Questions and answers on a designed minibinder for a peptidase C39 family protein

The target is a peptidase C39 family protein from Budvicia aquatica, and the sequence shown may be a single domain of it.

Target sequence: MALRYKPPPSTCGPASLATILARYGSTETEADIAVQAYSSSRGTENWYLARYAQRLGYQYHFLTETDIAKVPTPSIIGVNVNRLNRAGNPSRAGHFITLLDSRDGYHLIADSLSGLHRLTAEEFEQKYRYRGFVLHIMKAEG

Starting binder sequence: MVIISEEVEKLIFDSDESRILTKKAKKLKEEGKDEDEIIEIILEELKKVLPGLSEEERRFMAFTLVFRVFN

In silico complex, binder last:
Amino acid sequence: MALRYKPPPSTCGPASLATILARYGSTETEADIAVQAYSSSRGTENWYLARYAQRLGYQYHFLTETDIAKVPTPSIIGVNVNRLNRAGNPSRAGHFITLLDSRDGYHLIADSLSGLHRLTAEEFEQKYRYRGFVLHIMKAEG
Amino acid sequence: MVIISEEVEKLIFDSDESRILTKKAKKLKEEGKDEDEIIEIILEELKKVLPGLSEEERRFMAFTLVFRVFN
């Protein structure tokens, strides 16, 4: 569980990875990850995030899993999030968040936009639509 | 759960098919189609252009390409 969480200013991918790596004891910052994963104003490609993690000595899997309770943790997961657009109208936006743990009907989520949440399945579904896309990050030597 | 192999990973993220279908997804978004509708369209195209992938692998690729366009 992340001890200090601070929303990143520009991208959610690097923030999500930084959260996972901090849990594994890394001092890698979101800013370092953003640079090394070729982040731009249009975002960060998950492939470059994964390959940077591998360069640092971690392992990764991209995988599909429709049941969020079965997703191995920690992972970066793809969701849509309900929010208001600049005109003030409801919209759903694609987003990456960190799934830190799933147990006993709860999901521990770190979201760069809103912080750390412990959500029931119902609460999760009210805020997010889980899309089944997963980037699982593993410490190489277990 | 389906783990994506390294070979399929490269196909999803760094191939001509990926680039072409990303452009198609972008055009469909500009035409006003929603994310789920575009995923279905891209998945049907993947069945034609990449029949050798499994259904799960094509689903992963479709989700990835459309997610890229909406983010």

Every structure and every outcome described here is computed by a model; none has been measured in an experiment.

What happens when the binder's F70, near the end of its last helix, becomes isoleucine, F70I? The calculation sees essentially no change, so the starting design stays the best so far. F70 has no steady contact with the target, and neither does I70. Both side chains are greasy, and exchanging one for the other where neither touches the target probably matters little. The binder's D36 does pick up a salt bridge with the target's R92 in this model, but that brings no visible gain.

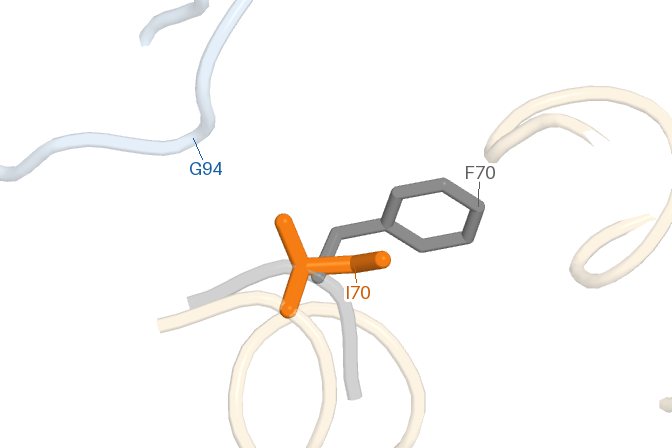
F70I in close-up, with the old side chain in gray, the new one in orange and the target's G94 in blue. Only one of the repeated predictions is pictured each time, with dashes for its possible hydrogen bonds; a bond that most other predictions lack is treated as absent in the text.

What does F13L do, on the binder's first helix, where F13 lies against the target's E45, W47 and F62? The replacement is disfavored by the calculation, and F13 is kept. Leucine holds on to W47 but loses E45 and F62. Nearby, the binder's E9 gives up its hydrogen bond to W47, and D14 no longer rests on that residue. A likely reason is that leucine is smaller than phenylalanine and lacks its flat aromatic ring, so it covers less of this surface.

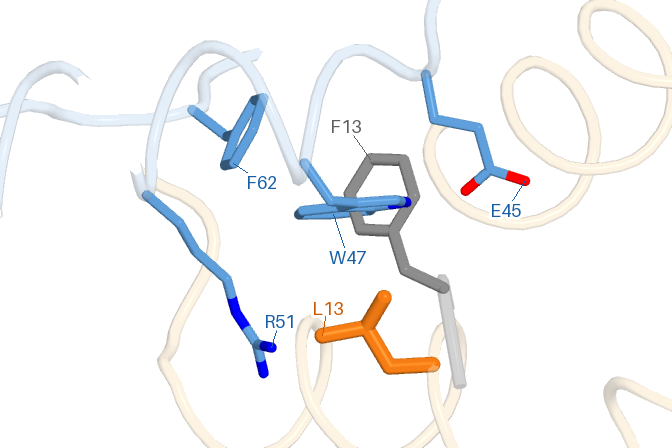
F13L in close-up, with the target's E45, W47, R51 and F62.

Could a longer, more flexible side chain serve at the same place, as in F13M? This replacement is predicted to weaken binding, so the best design so far still carries F13. M13 touches the target's W47 and R51 but not E45 or F62, and the neighboring contacts from E9 and D14 to W47 fade again. The binder's N71 gains a hydrogen bond to the backbone of the target's G94, which evidently does not make up the difference. As with leucine, the missing aromatic ring is the plausible cause.

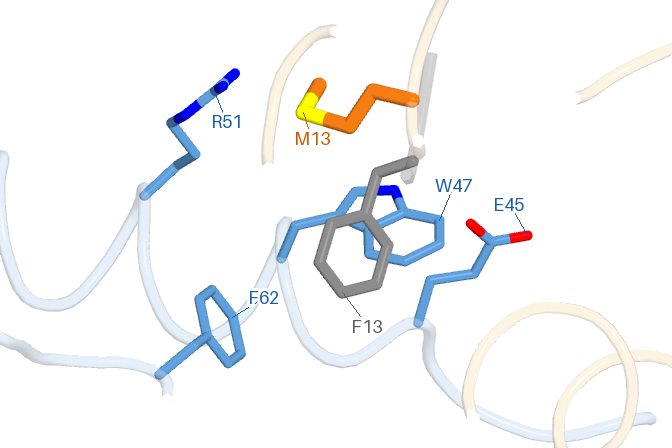
F13M in close-up, with the target's E45, W47, R51 and F62.

How does the design respond to V8I, one position before E9 on the first helix? Computed binding stays about level, and V8 remains. Neither valine nor isoleucine has a steady contact with the target here. The two are alike in character, isoleucine being only slightly larger, so a neutral result is what one would expect from a position that does not meet the target.

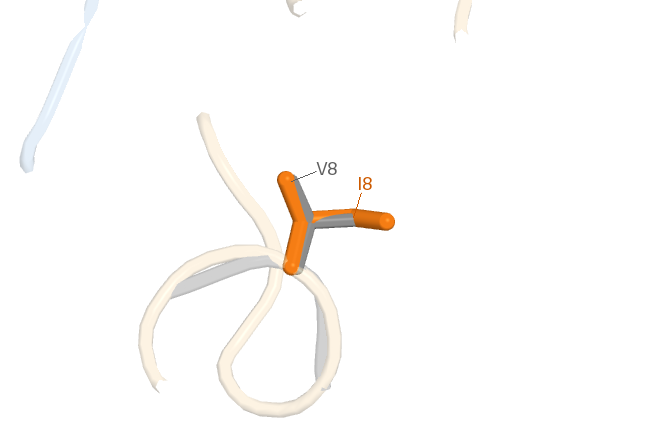
V8I in close-up, with no target residue near enough to be drawn.

What if the charge at the binder's position 9 is reversed with E9R? Computed binding goes down sharply, and the replacement is dropped. E9 sits on the first helix, hydrogen bonded to the target's W47 and Y60 and resting against both of them and F62. For R9, the model gives no placement that can be trusted, so its new contacts cannot be described. The safest inference is that arginine, with the opposite charge, cannot stand in for the glutamate's hydrogen bonds.

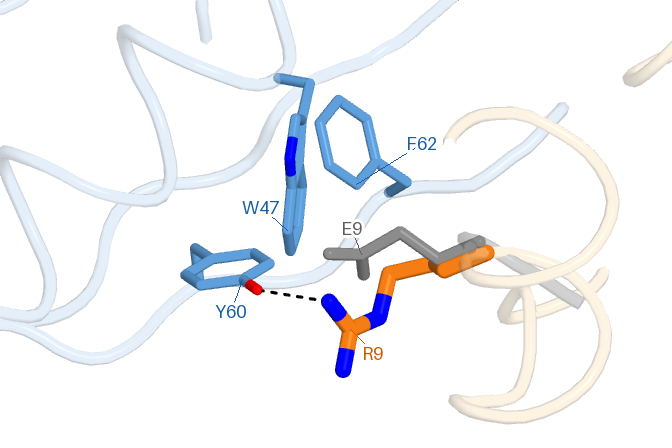
E9R in close-up, with the target's W47, Y60 and F62.

What does N71Q, at the very end of the binder chain, change? It is predicted to strengthen binding and is carried forward into the best design so far. N71 lies against the target's G94, whereas Q71 reaches F96. Around it, the binder's F67 adds contacts with V79 and F133, and F70 forms a backbone-to-backbone hydrogen bond with G94. Glutamine has the same amide group as asparagine on a longer side chain, and that extra reach may help this end of the binder settle on the target.

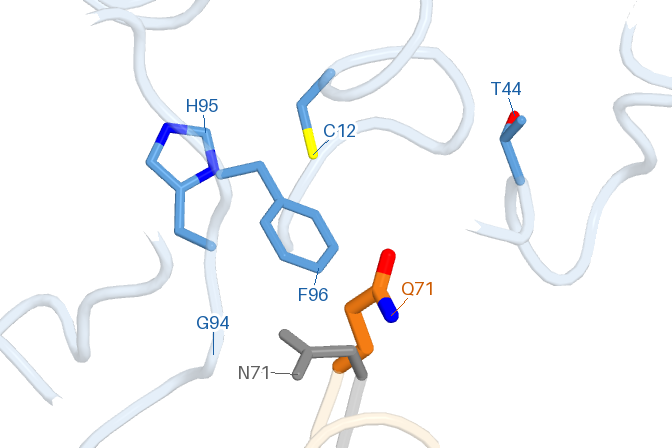
N71Q in close-up, with the target's C12, T44, G94, H95 and F96.

Does it matter if the acid at position 14 grows longer, as in D14E? The calculation rates the two versions about equal, and D14 stays. This residue follows the first helix in a loop, where both aspartate and glutamate rest against the target's W47. The binder's E9 loses its hydrogen bond to W47 and F67 loses its contact with V79, yet the prediction does not move. Since the charge and the main contact are both retained, a neutral result is reasonable.

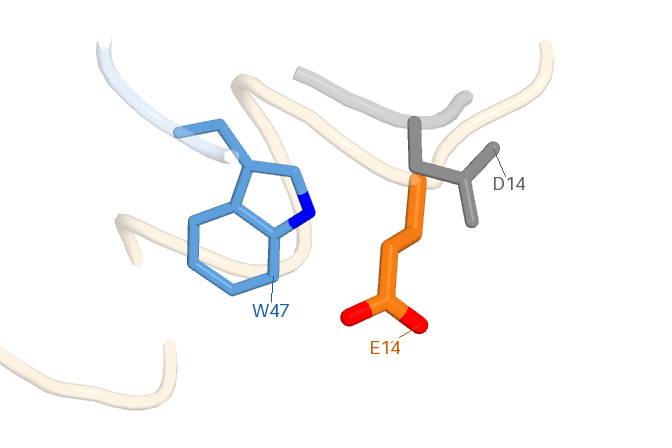
D14E in close-up, with the target's W47.

What comes of adding a hydroxyl group to the aromatic ring at position 60, with F60Y? Affinity is expected to be neither enhanced nor reduced, so F60 is kept. On the last helix, F60 lies against the target's F62, L63, T64 and F133, and Y60 of the binder keeps all of these. Its side chain also gains a hydrogen bond to the backbone of the target's V134. Meanwhile, the binder's F67 loses F133, and F70 loses its backbone bond with G94. These losses may offset the gain.

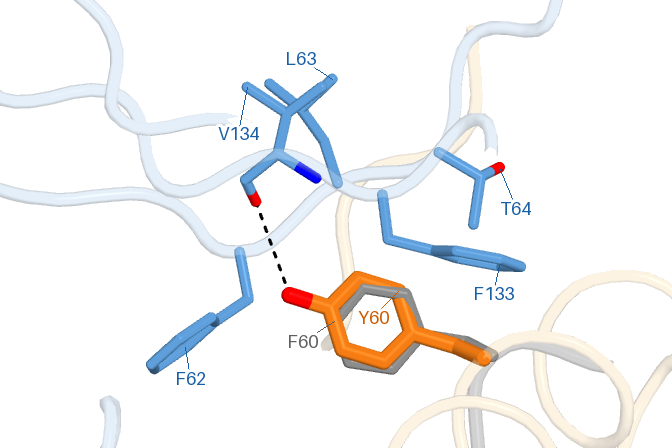
F60Y in close-up, with the target's F62, L63, T64, F133 and V134.

And K26Y, on the second helix, where the lysine has no steady contact with the target? The replacement is favored by the calculation and joins N71Q in the best design so far. Its own contacts explain little, because Y26 only grazes the target's R42. Elsewhere, the binder's F63 now lies against R131 and R68 against E45, while Q71 lets go of F96. Removing a positive charge near the target's arginine may contribute, but the reason for the gain remains uncertain.

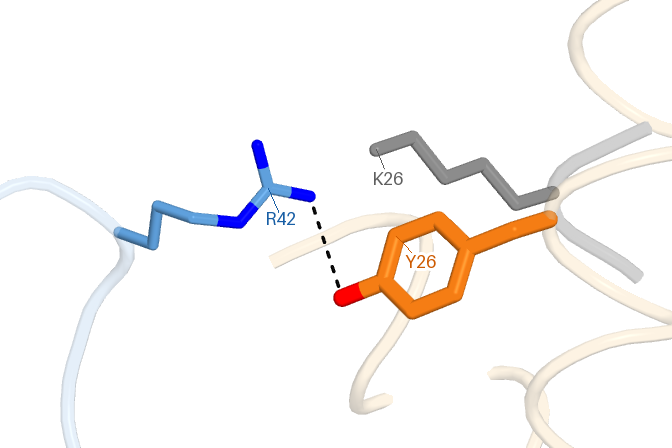
K26Y in close-up, with the target's R42.

What follows when the binder's D36 loses its charge through D36T? Binding is predicted to weaken, and D36 is retained. In the best design so far, this residue on the third helix forms salt bridges with the target's R129 and R131. T36 has neither and makes only slight contact with R92. Threonine is polar but uncharged, so it cannot replace the attraction between an acid and these arginines, which probably accounts for the drop.

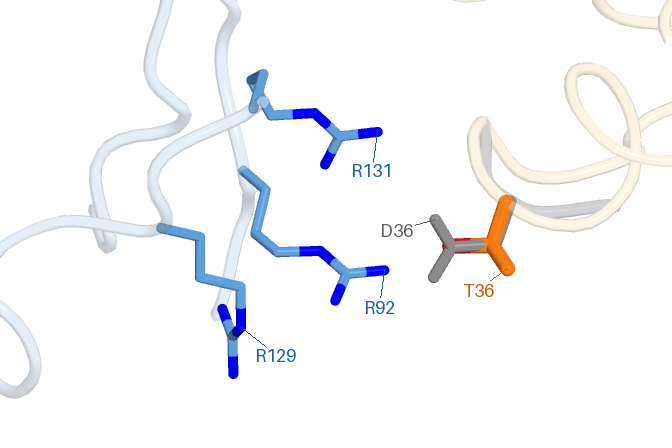
D36T in close-up, with the target's R92, R129 and R131.

Since E9 touches aromatic residues, might a greasy side chain suit it, as in E9L? Affinity is expected to be reduced, so E9 remains. L9 still lies against the target's W47 and F62, but it loses contact with Y60 and both hydrogen bonds. The binder's F13 also lets go of N46 and F62, and D14 of W47. As with arginine at this position, the glutamate's hydrogen bonds go unreplaced; leucine has no polar group with which to form them.

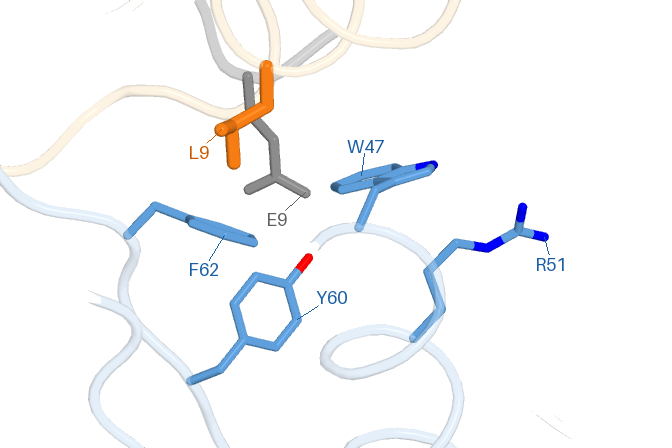
E9L in close-up, with the target's W47, R51, Y60 and F62.

Can a large aromatic side chain take the place of an acid on the third helix, as in E35W? The replacement leaves computed binding roughly where it was, and E35 is kept. The glutamate has a hydrogen bond to the target's N80 and a salt bridge with R131. W35 gives up both but spreads over N80, G94 and R131. Broad contact from the tryptophan seems to compensate for the lost polar interactions, so this position appears able to work in more than one way.

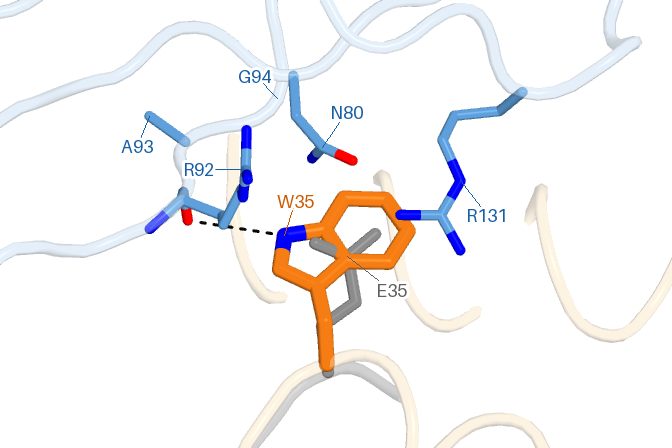
E35W in close-up, with the target's N80, R92, A93, G94 and R131.

What does F63E do, putting an acid on the last helix where F63 lies against the target's R131 and F133? Computed binding goes up, and the replacement is carried forward alongside N71Q and K26Y. E63 forms a salt bridge with R131 and keeps its contact with F133. The binder's F67 also gains contact with R131, although E35 loses its own salt bridge there and F13 lets go of N46. An acid facing an arginine is a natural pairing, and this is the likeliest source of the gain.

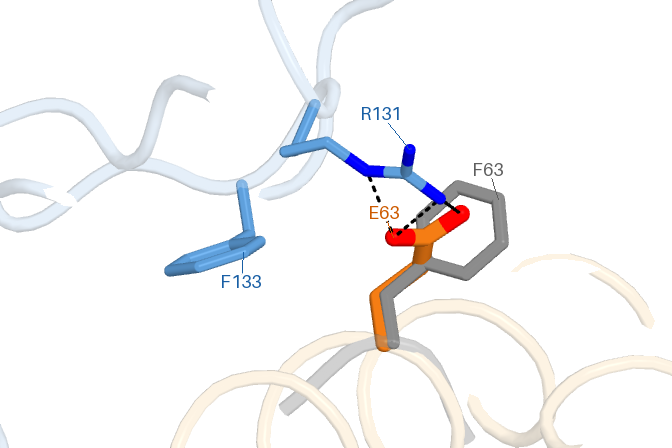
F63E in close-up, with the target's R131 and F133.

How does F67M fare, one turn further along the same helix? The calculation disfavors it, and F67 stays. The phenylalanine lies against the target's G78, G94, H95, F96, R131 and F133. M67 keeps much of this and adds V79, but loses H95 and R131, while the binder's Q71 regains F96. Methionine is greasy and flexible but not aromatic, and the loss of the ring is a reasonable explanation in a pocket lined partly by aromatic residues.

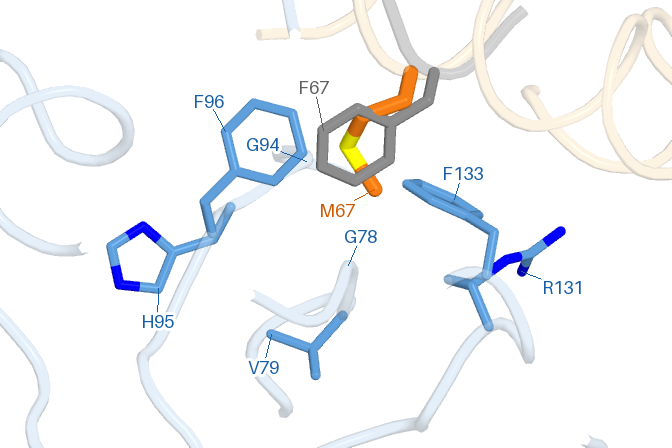
F67M in close-up, with the target's G78, V79, G94, H95, F96, R131 and F133.

What if the binder's R68, next along that helix, becomes an aromatic residue, R68Y? It is predicted to weaken binding, so R68 is retained. The arginine both rests against the target's E45 and forms a salt bridge with it. Y68 touches T44 and E45, and the binder's F13 regains N46, but the salt bridge is gone. Tyrosine carries no positive charge to answer the acid, which is probably why the added contacts fall short.

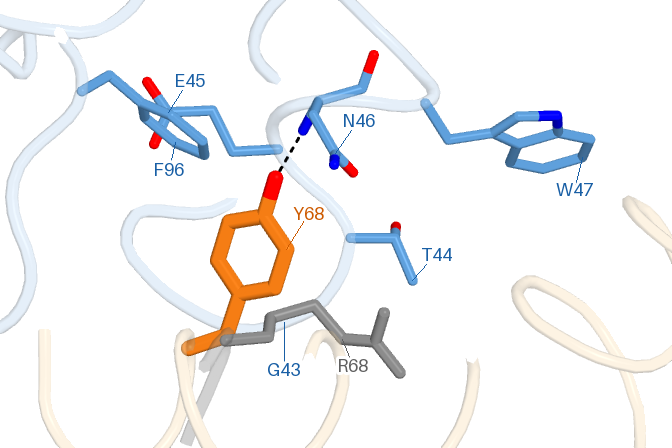
R68Y in close-up, with the target's G43, T44, E45, N46, W47 and F96.

Does position 14 need its negative charge at all, given D14Q? Apparently not: the calculation finds little to separate the two, and D14 stays in the best design so far. Q14 still lies against the target's W47, though the binder's E9 loses its hydrogen bond to that residue. D14E behaves in the same way, which suggests that contact with W47 matters more here than the length or charge of the side chain.

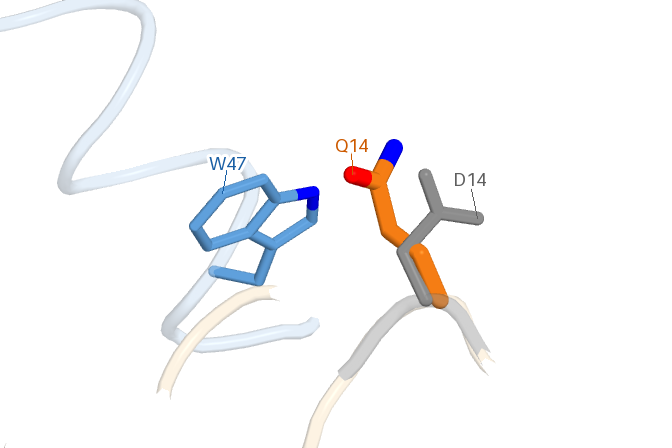
D14Q in close-up, with the target's W47.

Which design ends up ahead? The overall best is the starting binder with N71Q + K26Y + F63E, and its computed binding is far stronger than the start's.

Final binder sequence: MVIISEEVEKLIFDSDESRILTKKAYKLKEEGKDEDEIIEIILEELKKVLPGLSEEERRFMAETLVFRVFQ

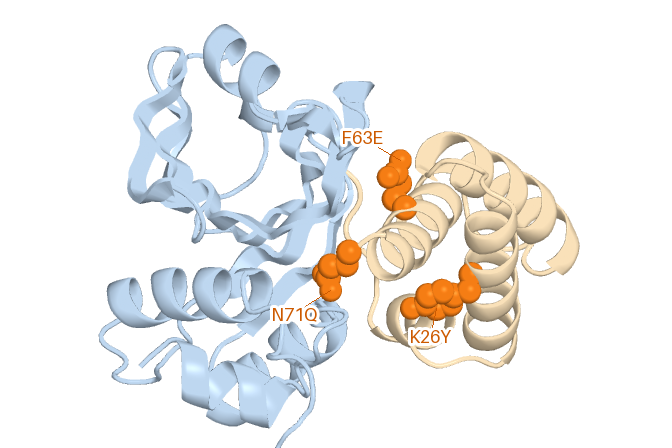
The whole final complex, with the target in pale blue, the binder in pale orange and the side chains that differ from the start as orange spheres.

So what does this target want from a binder? On the first helix, the predictions favor an aromatic side chain at F13, against the target's W47 and F62, and a glutamate at E9, which can bond to W47 and Y60. Leucine fails at both places, methionine at F13 and arginine at E9. The hydrogen bond from E9 to W47 cannot be the whole story, since both D14 replacements lose it without a predicted penalty.

Around the target's arginines, the predictions favor acids: D36 facing R129 and R131, and E63 facing R131. Position 35 is more forgiving, accepting glutamate or tryptophan. The target's E45 calls for the opposite charge, which R68 supplies. On the last helix, F67 should stay aromatic, while position 60 takes phenylalanine or tyrosine equally well.

At the chain's end, glutamine is favored over asparagine; in the final model, Q71 lies against G43 and its side chain hydrogen bonds to the backbone of T44. Tyrosine at position 26 is favored too, for reasons the contacts leave unclear. The binder's first residues, M1 to I4, run along the target's F62 to E65 with several backbone hydrogen bonds, but no replacement tests them. What the predictions advise against is removing a charge that faces an opposite one, or trading a buried aromatic ring for a flexible or smaller greasy chain.